Substitutions in a nanobody designed against a Paraglomus protein

The target was 10634_t:CDS:1 from Paraglomus, possibly a single domain of it: MSVQKTTPLLRSERDLCYNFRDLYFSCLEKAGIEDPTKVEEDKVLRKKAETFGCLKKNDQYKRACPSSWVKYFNKKVILEKQRQAILDQINAEKQAT

The starting binder was a 123-residue nanobody, numbered sequentially along its chain: QVQLVESGGGLVQAGGSLRLSCAASGRTSSIFATAWFRQAPGKEREFVAAVVSGGPTFYADSVKGRFTISRDNAKNTVFLQMNSLKPEDTAVYYCAASETSLGRANPSGYSYWGQGTQVTVSS

The two are predicted to dock like this:
Amino acid sequence: MSVQKTTPLLRSERDLCYNFRDLYFSCLEKAGIEDPTKVEEDKVLRKKAETFGCLKKNDQYKRACPSSWVKYFNKKVILEKQRQAILDQINAEKQAT
Amino acid sequence: QVQLVESGGGLVQAGGSLRLSCAASGRTSSIFATAWFRQAPGKEREFVAAVVSGGPTFYADSVKGRFTISRDNAKNTVFLQMNSLKPEDTAVYYCAASETSLGRANPSGYSYWGQGTQVTVSS
């Protein structure tokens, strides 16, 4: 079985990627933007992100992380929020009985 | 396009100091990481130091504590201050720039290269 020739990220590269990712996601949360995948598609959300200074943080994040990781992390944010919302609804219904 | 021009190389005695400059021009806003590499005759090009936008710096183990990389944002210039120079530091020093911080220690991670400046450290 052949091993992919690309070099894995060094620990310092991963740490830098994670740091810029977290700064970007924290910025989006302060701006009230729940879904990072929509910032690229929605002009209203993009303008809101710009107003809060999140677009510069997004640029840094995209330049510090592999593009496949950026896609994965952005999607994971909204999937985790949706999963948690479902769990919260289930727990609230159990408590109401 | 980005152009990089190195300067400041020369002949220095062991224990001495030298400061290299890397001036960037063109679409300099595309640069996210700038690095120095060096190549001695008959050897592969090796990583020396890098600086990433926002300020983080990284060094090869062989130069830690002796070399300092820095950036003058106003002039789009990156410097390599080399102290306590040794004959084994003798090489052509190349400035390189990348639009990302990935593959930072690998020459293939850099899209833009200068022509190099010779540093010679005599005993």

The target site comprised helical residues Ser12, Glu13, Leu16, Phe20, Gln60, Arg63 and Ala64, and loop residues Leu9, Leu10, Cys65 and Pro66. At the outset, the binder's Phe32 in CDR1 lay against target Phe20, Gln60, Arg63 and Ala64, while CDR2 met target Leu16 and CDR3 reached Leu9, Ser12, Glu13, Arg63 and Pro66. All structures and outcomes here were computed, and none was measured. Each step was compared with the parent sequence, the best design up to that point.

The first step, Ser101 to Glu in CDR3, was predicted to weaken binding. The serine had formed a backbone-to-backbone hydrogen bond with target Arg63, whereas the variant could not be placed reliably. A long, charged side chain may have fitted poorly where the main chains met.

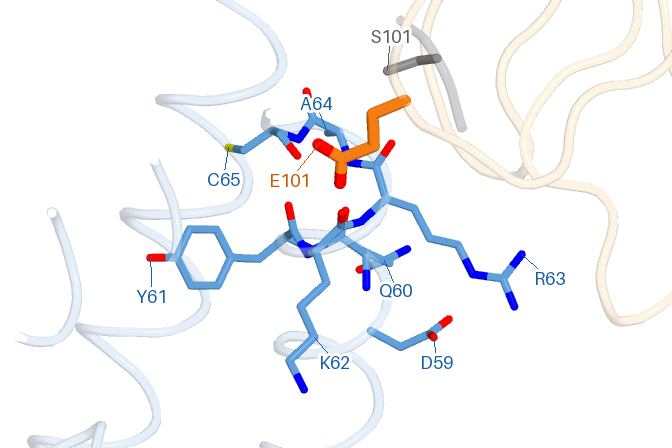
Ser101 to Glu, overlaid on the earlier pose near target Arg63 and Ala64, with the old side chain gray, the new one orange and target residues blue. The close-ups each come from a single predicted structure, whose polar contacts are dashed; the text counts only contacts that most of the models share.

Ser101 to Ala ranked about level with the parent sequence and was not adopted. The backbone bond to target Arg63 survived, suggesting that the serine hydroxyl contributed little.

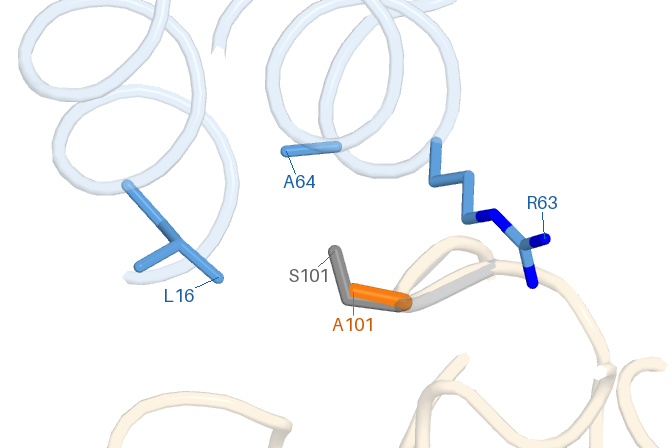
Ser101 to Ala, with target Leu16, Arg63 and Ala64.

Pro56 to Phe, in CDR2, ranked worse. Proline had rested against target Leu16, but the model found no dependable arrangement with phenylalanine. Proline's compact ring restricts the backbone, and the loop may have relied on that shape.

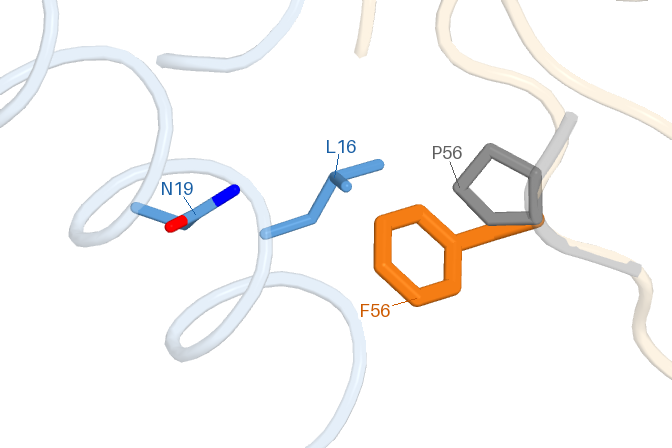
Pro56 to Phe, overlaid on the earlier pose beside target Leu16 and Asn19.

Arg104 to Leu, in CDR3, was predicted to strengthen binding and gave a new parent sequence. Arginine's hydrogen bond to target Ser12 disappeared, but leucine kept the backbone bond to Glu13 and also packed against that residue. Binder Phe47 and Phe58 gained contact with target Leu9, and Phe58 with Leu16, while binder Leu102 left Leu9 and Gly103 lost its backbone bond to Glu13. The benefit may have come from this broader shift toward nonpolar packing.

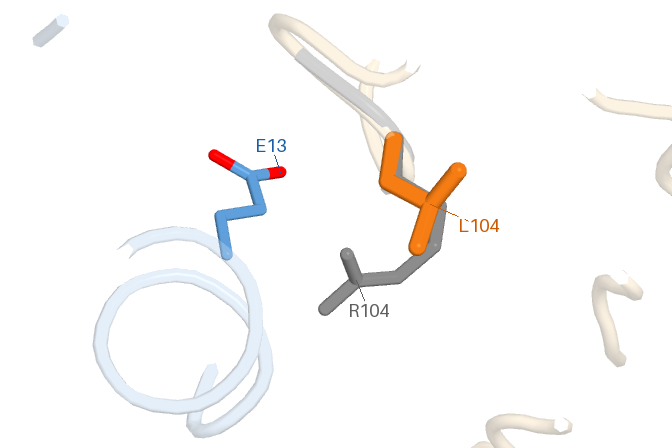
Arg104 to Leu beside target Glu13, with the old binder overlaid on the new pose.

Leu102 to Asn, also in CDR3, made binding far less likely, by the model. Leucine had covered target Cys65 and Pro66, and no trustworthy pose emerged with asparagine. A polar amide was probably a poor partner for this nonpolar loop.

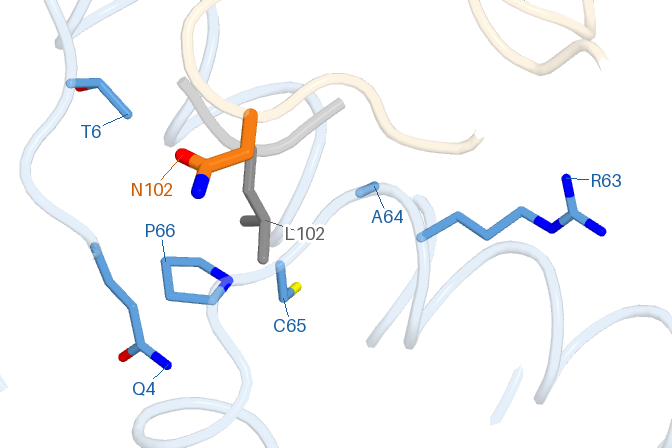
Leu102 to Asn, with target Arg63, Ala64, Cys65 and Pro66.

The next step combined Leu104 to Thr with Asn106 to Lys, and ranked far worse. Leu104 had engaged target Glu13, whereas binder Asn106 had no consistent contact. The variant's placement was uncertain, and although the shorter threonine may have sacrificed packing, the two effects could not be separated.

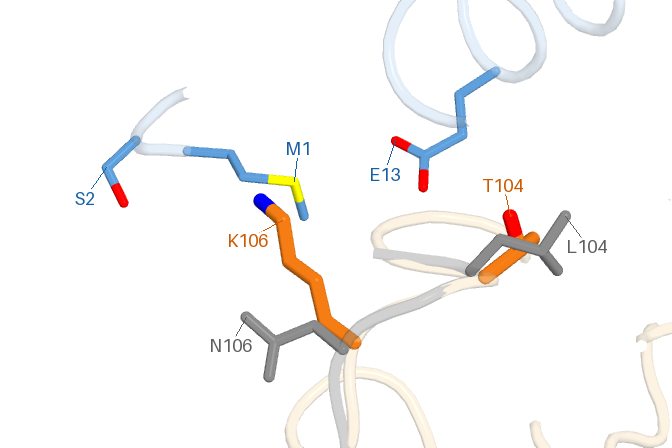
Leu104 to Thr and Asn106 to Lys, overlaid on the earlier pose with target Met1, Ser2 and Glu13.

Gly103 to Leu, in CDR3, was expected to hurt binding. Glycine had only grazed target Glu13, while leucine made a backbone hydrogen bond to it and packed against target Thr7. However, binder Phe47 and Phe58 both lost target Leu9, which may have outweighed the local gain.

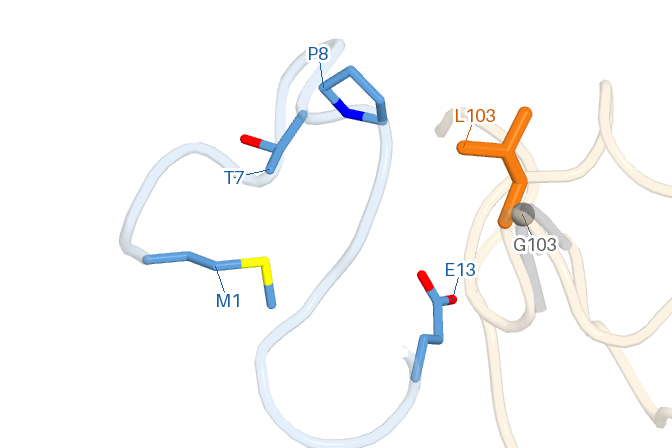
Gly103 to Leu, with target Thr7, Pro8 and Glu13.

Gly103 to Asp also ranked worse. In place of glycine's marginal contact, it put a negative charge near target Glu13, making repulsion a likely explanation.

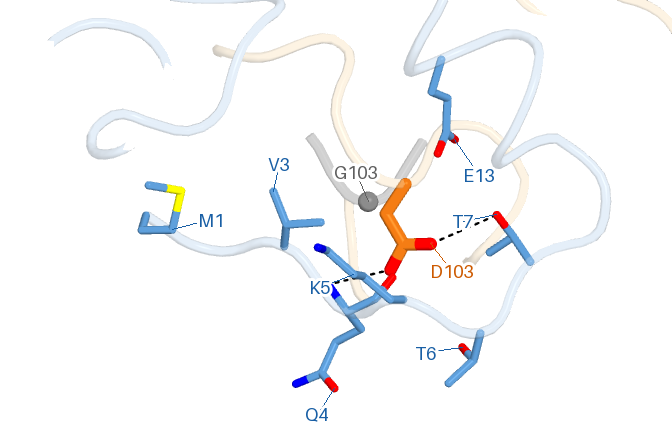
Gly103 to Asp, with target Thr6, Thr7 and Glu13.

Ala105 to Phe, in CDR3, made binding more likely, by the model, and joined Leu104 in the parent sequence. Alanine had touched target Leu9, whereas the larger ring lay against Leu10 and Ser12, plausibly burying more surface. Binder Val52 gained target Phe20, Leu102 regained Leu9, and Gly103 recovered its backbone bond to Glu13. Meanwhile, binder Leu104 stopped packing on Glu13, and Phe47 and Phe58 left Leu9, so those contacts were apparently dispensable here.

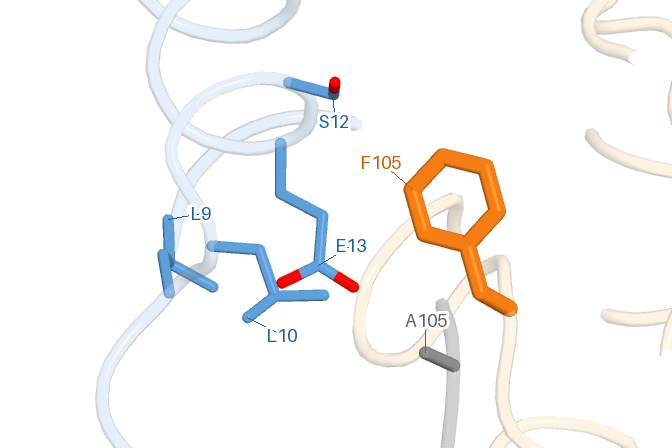
Ala105 to Phe, with target Leu9, Leu10, Ser12 and Glu13.

Ser30 to Glu in CDR1, together with Ser101 to Leu, was predicted to weaken binding greatly. Both positions kept their backbone bonds to target Arg63. Glu30 added a salt bridge to Arg63 but approached the like-charged target Asp59, and Leu101 added packing against target Leu16, Phe20 and Ala64. Binder Glu99 lost a backbone bond to Arg63, and Leu102 lost Leu9. Repulsion or crowding could have been responsible, but neither substitution was tested alone.

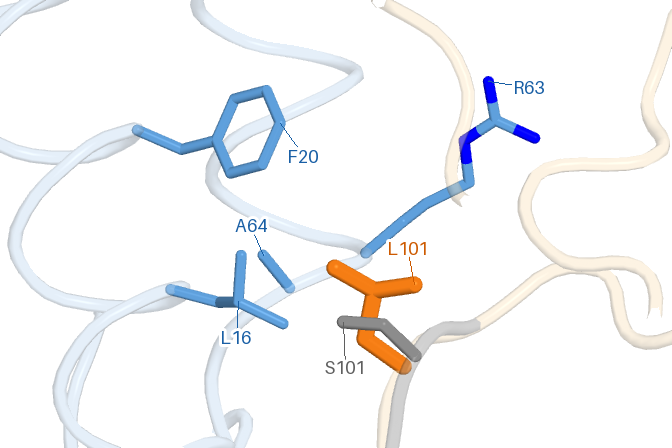
Ser101 to Leu, with target Leu16, Phe20, Arg63 and Ala64.

Gly54 to Glu in CDR2, paired with Gly103 to Ile, ranked better, and both entered the parent sequence. Gly54 had skimmed target Phe20 and Gln60, and glutamate made no lasting contact. Ile103 gave up glycine's backbone bond to target Glu13 and only brushed it. The gains lay next door: binder Ser53 packed against target Phe20 and hydrogen bonded to Gln60, and Leu104 again packed on Glu13. Replacing flexible glycines may have repositioned the loops, although neither substitution could be credited individually.

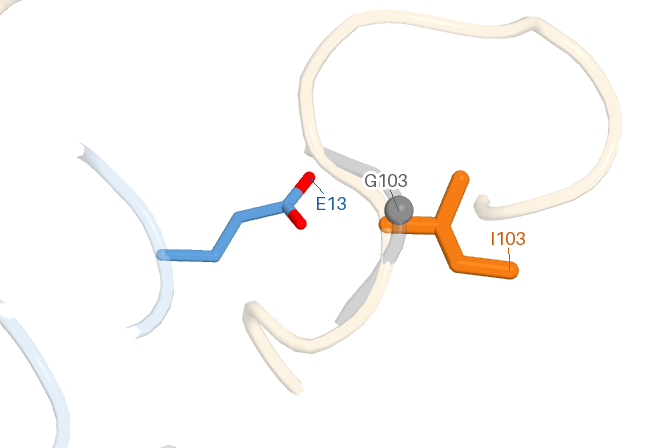
Gly103 to Ile, with target Glu13.

Ser30 to Ala with Leu102 to Ile ranked worse. Alanine preserved the backbone bond to target Arg63, while isoleucine retained target Cys65 and Pro66 but lost Leu9. This step alone could not assign the cost to either substitution.

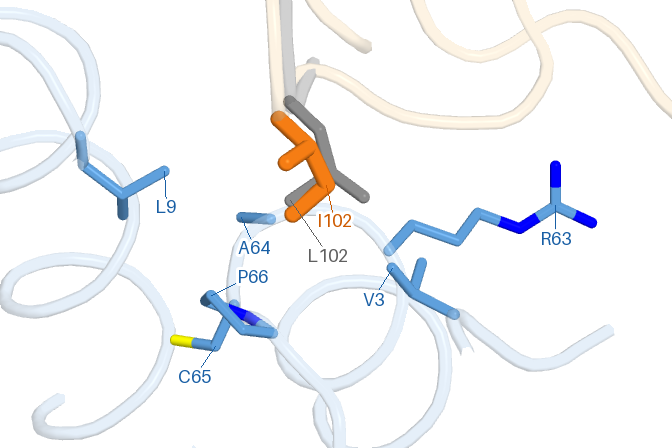
Leu102 to Ile, with target Leu9, Cys65 and Pro66.

Pro56 to Ile was expected to hurt binding severely. Isoleucine kept proline's contact with target Leu16 and added Phe20, so the contacts did not explain the result. As with phenylalanine, losing proline's backbone restraint was a possible cause.

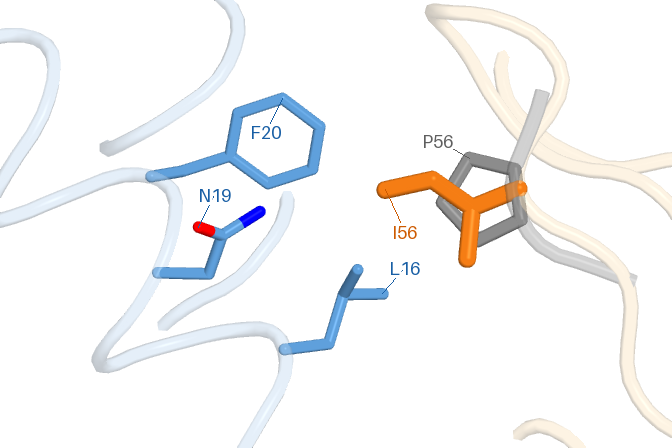
Pro56 to Ile, with target Leu16, Asn19 and Phe20.

Leu102 to Ile on its own was predicted to weaken binding. This time isoleucine met target Leu9, Cys65 and Pro66, just as leucine had, so no missing contact accounted for the decline. Its branching nearer the backbone may have fitted less well.

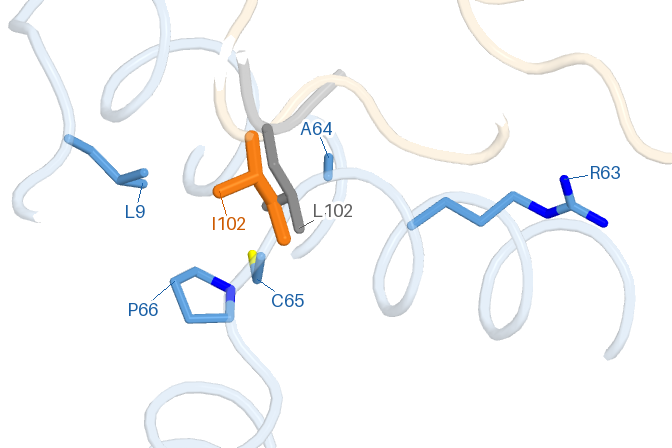
Leu102 to Ile, with target Leu9, Arg63, Ala64, Cys65 and Pro66.

Pro56 to Ile with Phe58 to Leu, both in CDR2, ranked far worse. Ile56 again reached target Leu16 and Phe20, while Leu58 scarcely met target Ser12 and Leu16, where the aromatic ring had packed. Because Ile56 alone had already caused a large decline, the cost of Leu58 remained unknown.

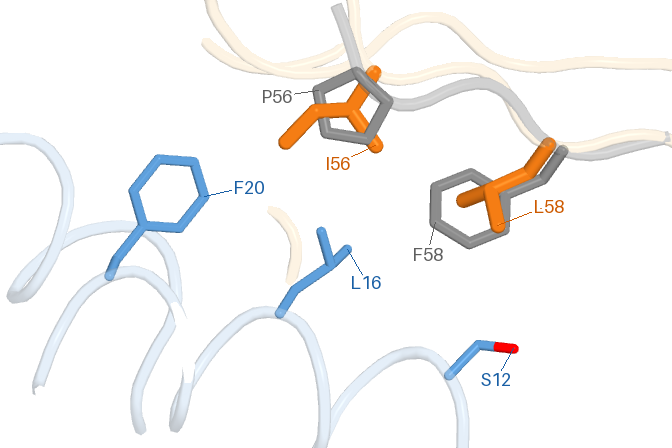
Pro56 to Ile and Phe58 to Leu, with target Ser12, Leu16 and Phe20.

Ser53 to Val in CDR2, with Leu102 to Ile, made binding less likely, by the model. Valine, lacking a hydroxyl, lost serine's hydrogen bond to target Gln60 and most of its contact with Phe20, although binder Glu54 now bonded to Gln60. Binder Ile102 lost target Leu9, and Phe58 lost Leu16. Since Ile102 ranked worse alone, valine's share was unclear.

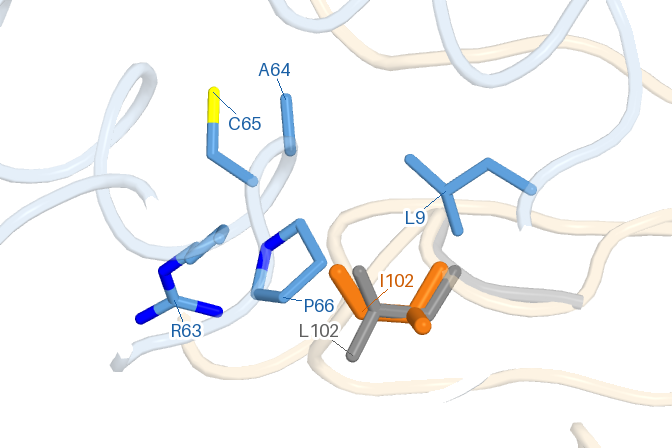
Leu102 to Ile, with target Leu9, Ala64, Cys65 and Pro66.

Glu99 to Gly, in CDR3, was predicted to weaken binding sharply. The backbone bond to target Arg63 persisted, leaving the decline unexplained by contacts. Glycine may have made the loop too flexible.

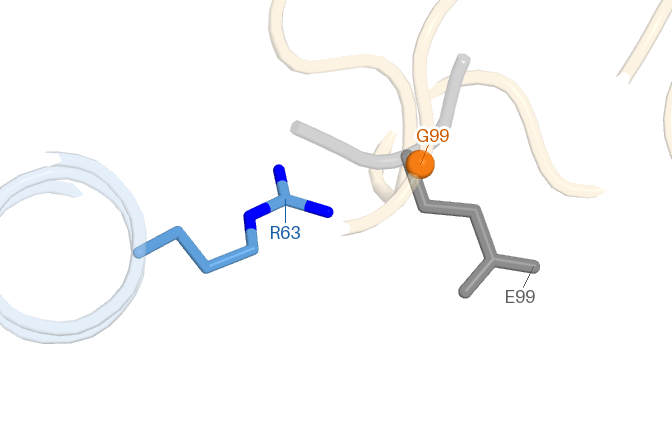
Glu99 to Gly, with target Arg63.

Ser30 to Ala alone left the ranking essentially unchanged and was not adopted. The bond to target Arg63 used the backbone and remained intact, which also pointed to Ile102 as the liability in their earlier pairing.

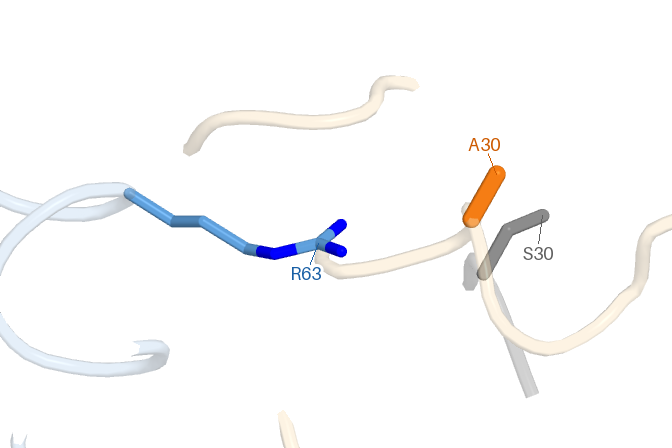
Ser30 to Ala, with target Arg63.

The best design carried Gly54 to Glu, Gly103 to Ile, Arg104 to Leu and Ala105 to Phe. It ranked far better than the start, with moderate confidence in its predicted interface.

Its sequence was: QVQLVESGGGLVQAGGSLRLSCAASGRTSSIFATAWFRQAPGKEREFVAAVVSEGPTFYADSVKGRFTISRDNAKNTVFLQMNSLKPEDTAVYYCAASETSLILFNPSGYSYWGQGTQVTVSS

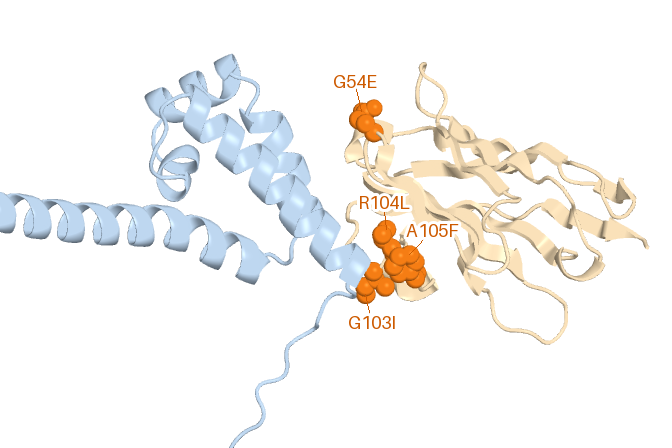
The final complex, with the target pale blue, the binder pale orange and the substituted side chains as orange spheres.

Overall, the predictions favored a binder that held target Arg63 through backbone hydrogen bonds from positions 30, 99 and 101, with nonpolar packing around them. Serine or alanine served at 30 and 101, while 99 fared much better with glutamate than glycine. In CDR3, the preferred residues were Leu102 against target Leu9, Cys65 and Pro66, Leu104 against Glu13, and aromatic Phe105 against Leu10, Ser12 and Glu13. Binder Phe32, Val52, Pro56 and Phe58 covered the helical surface around target Leu16 and Phe20, with Ser53 bonding to Gln60, although only Pro56 among these was varied alone. Glu54 and Ile103 were supported only as a pair.

The predictions argued against replacing binder Pro56, putting asparagine or isoleucine at 102, introducing glutamate at 101, or placing leucine or a negative charge at 103 beside target Glu13. Added contacts did not reliably improve a design, and the model appeared to favor those that left the surrounding loops well seated.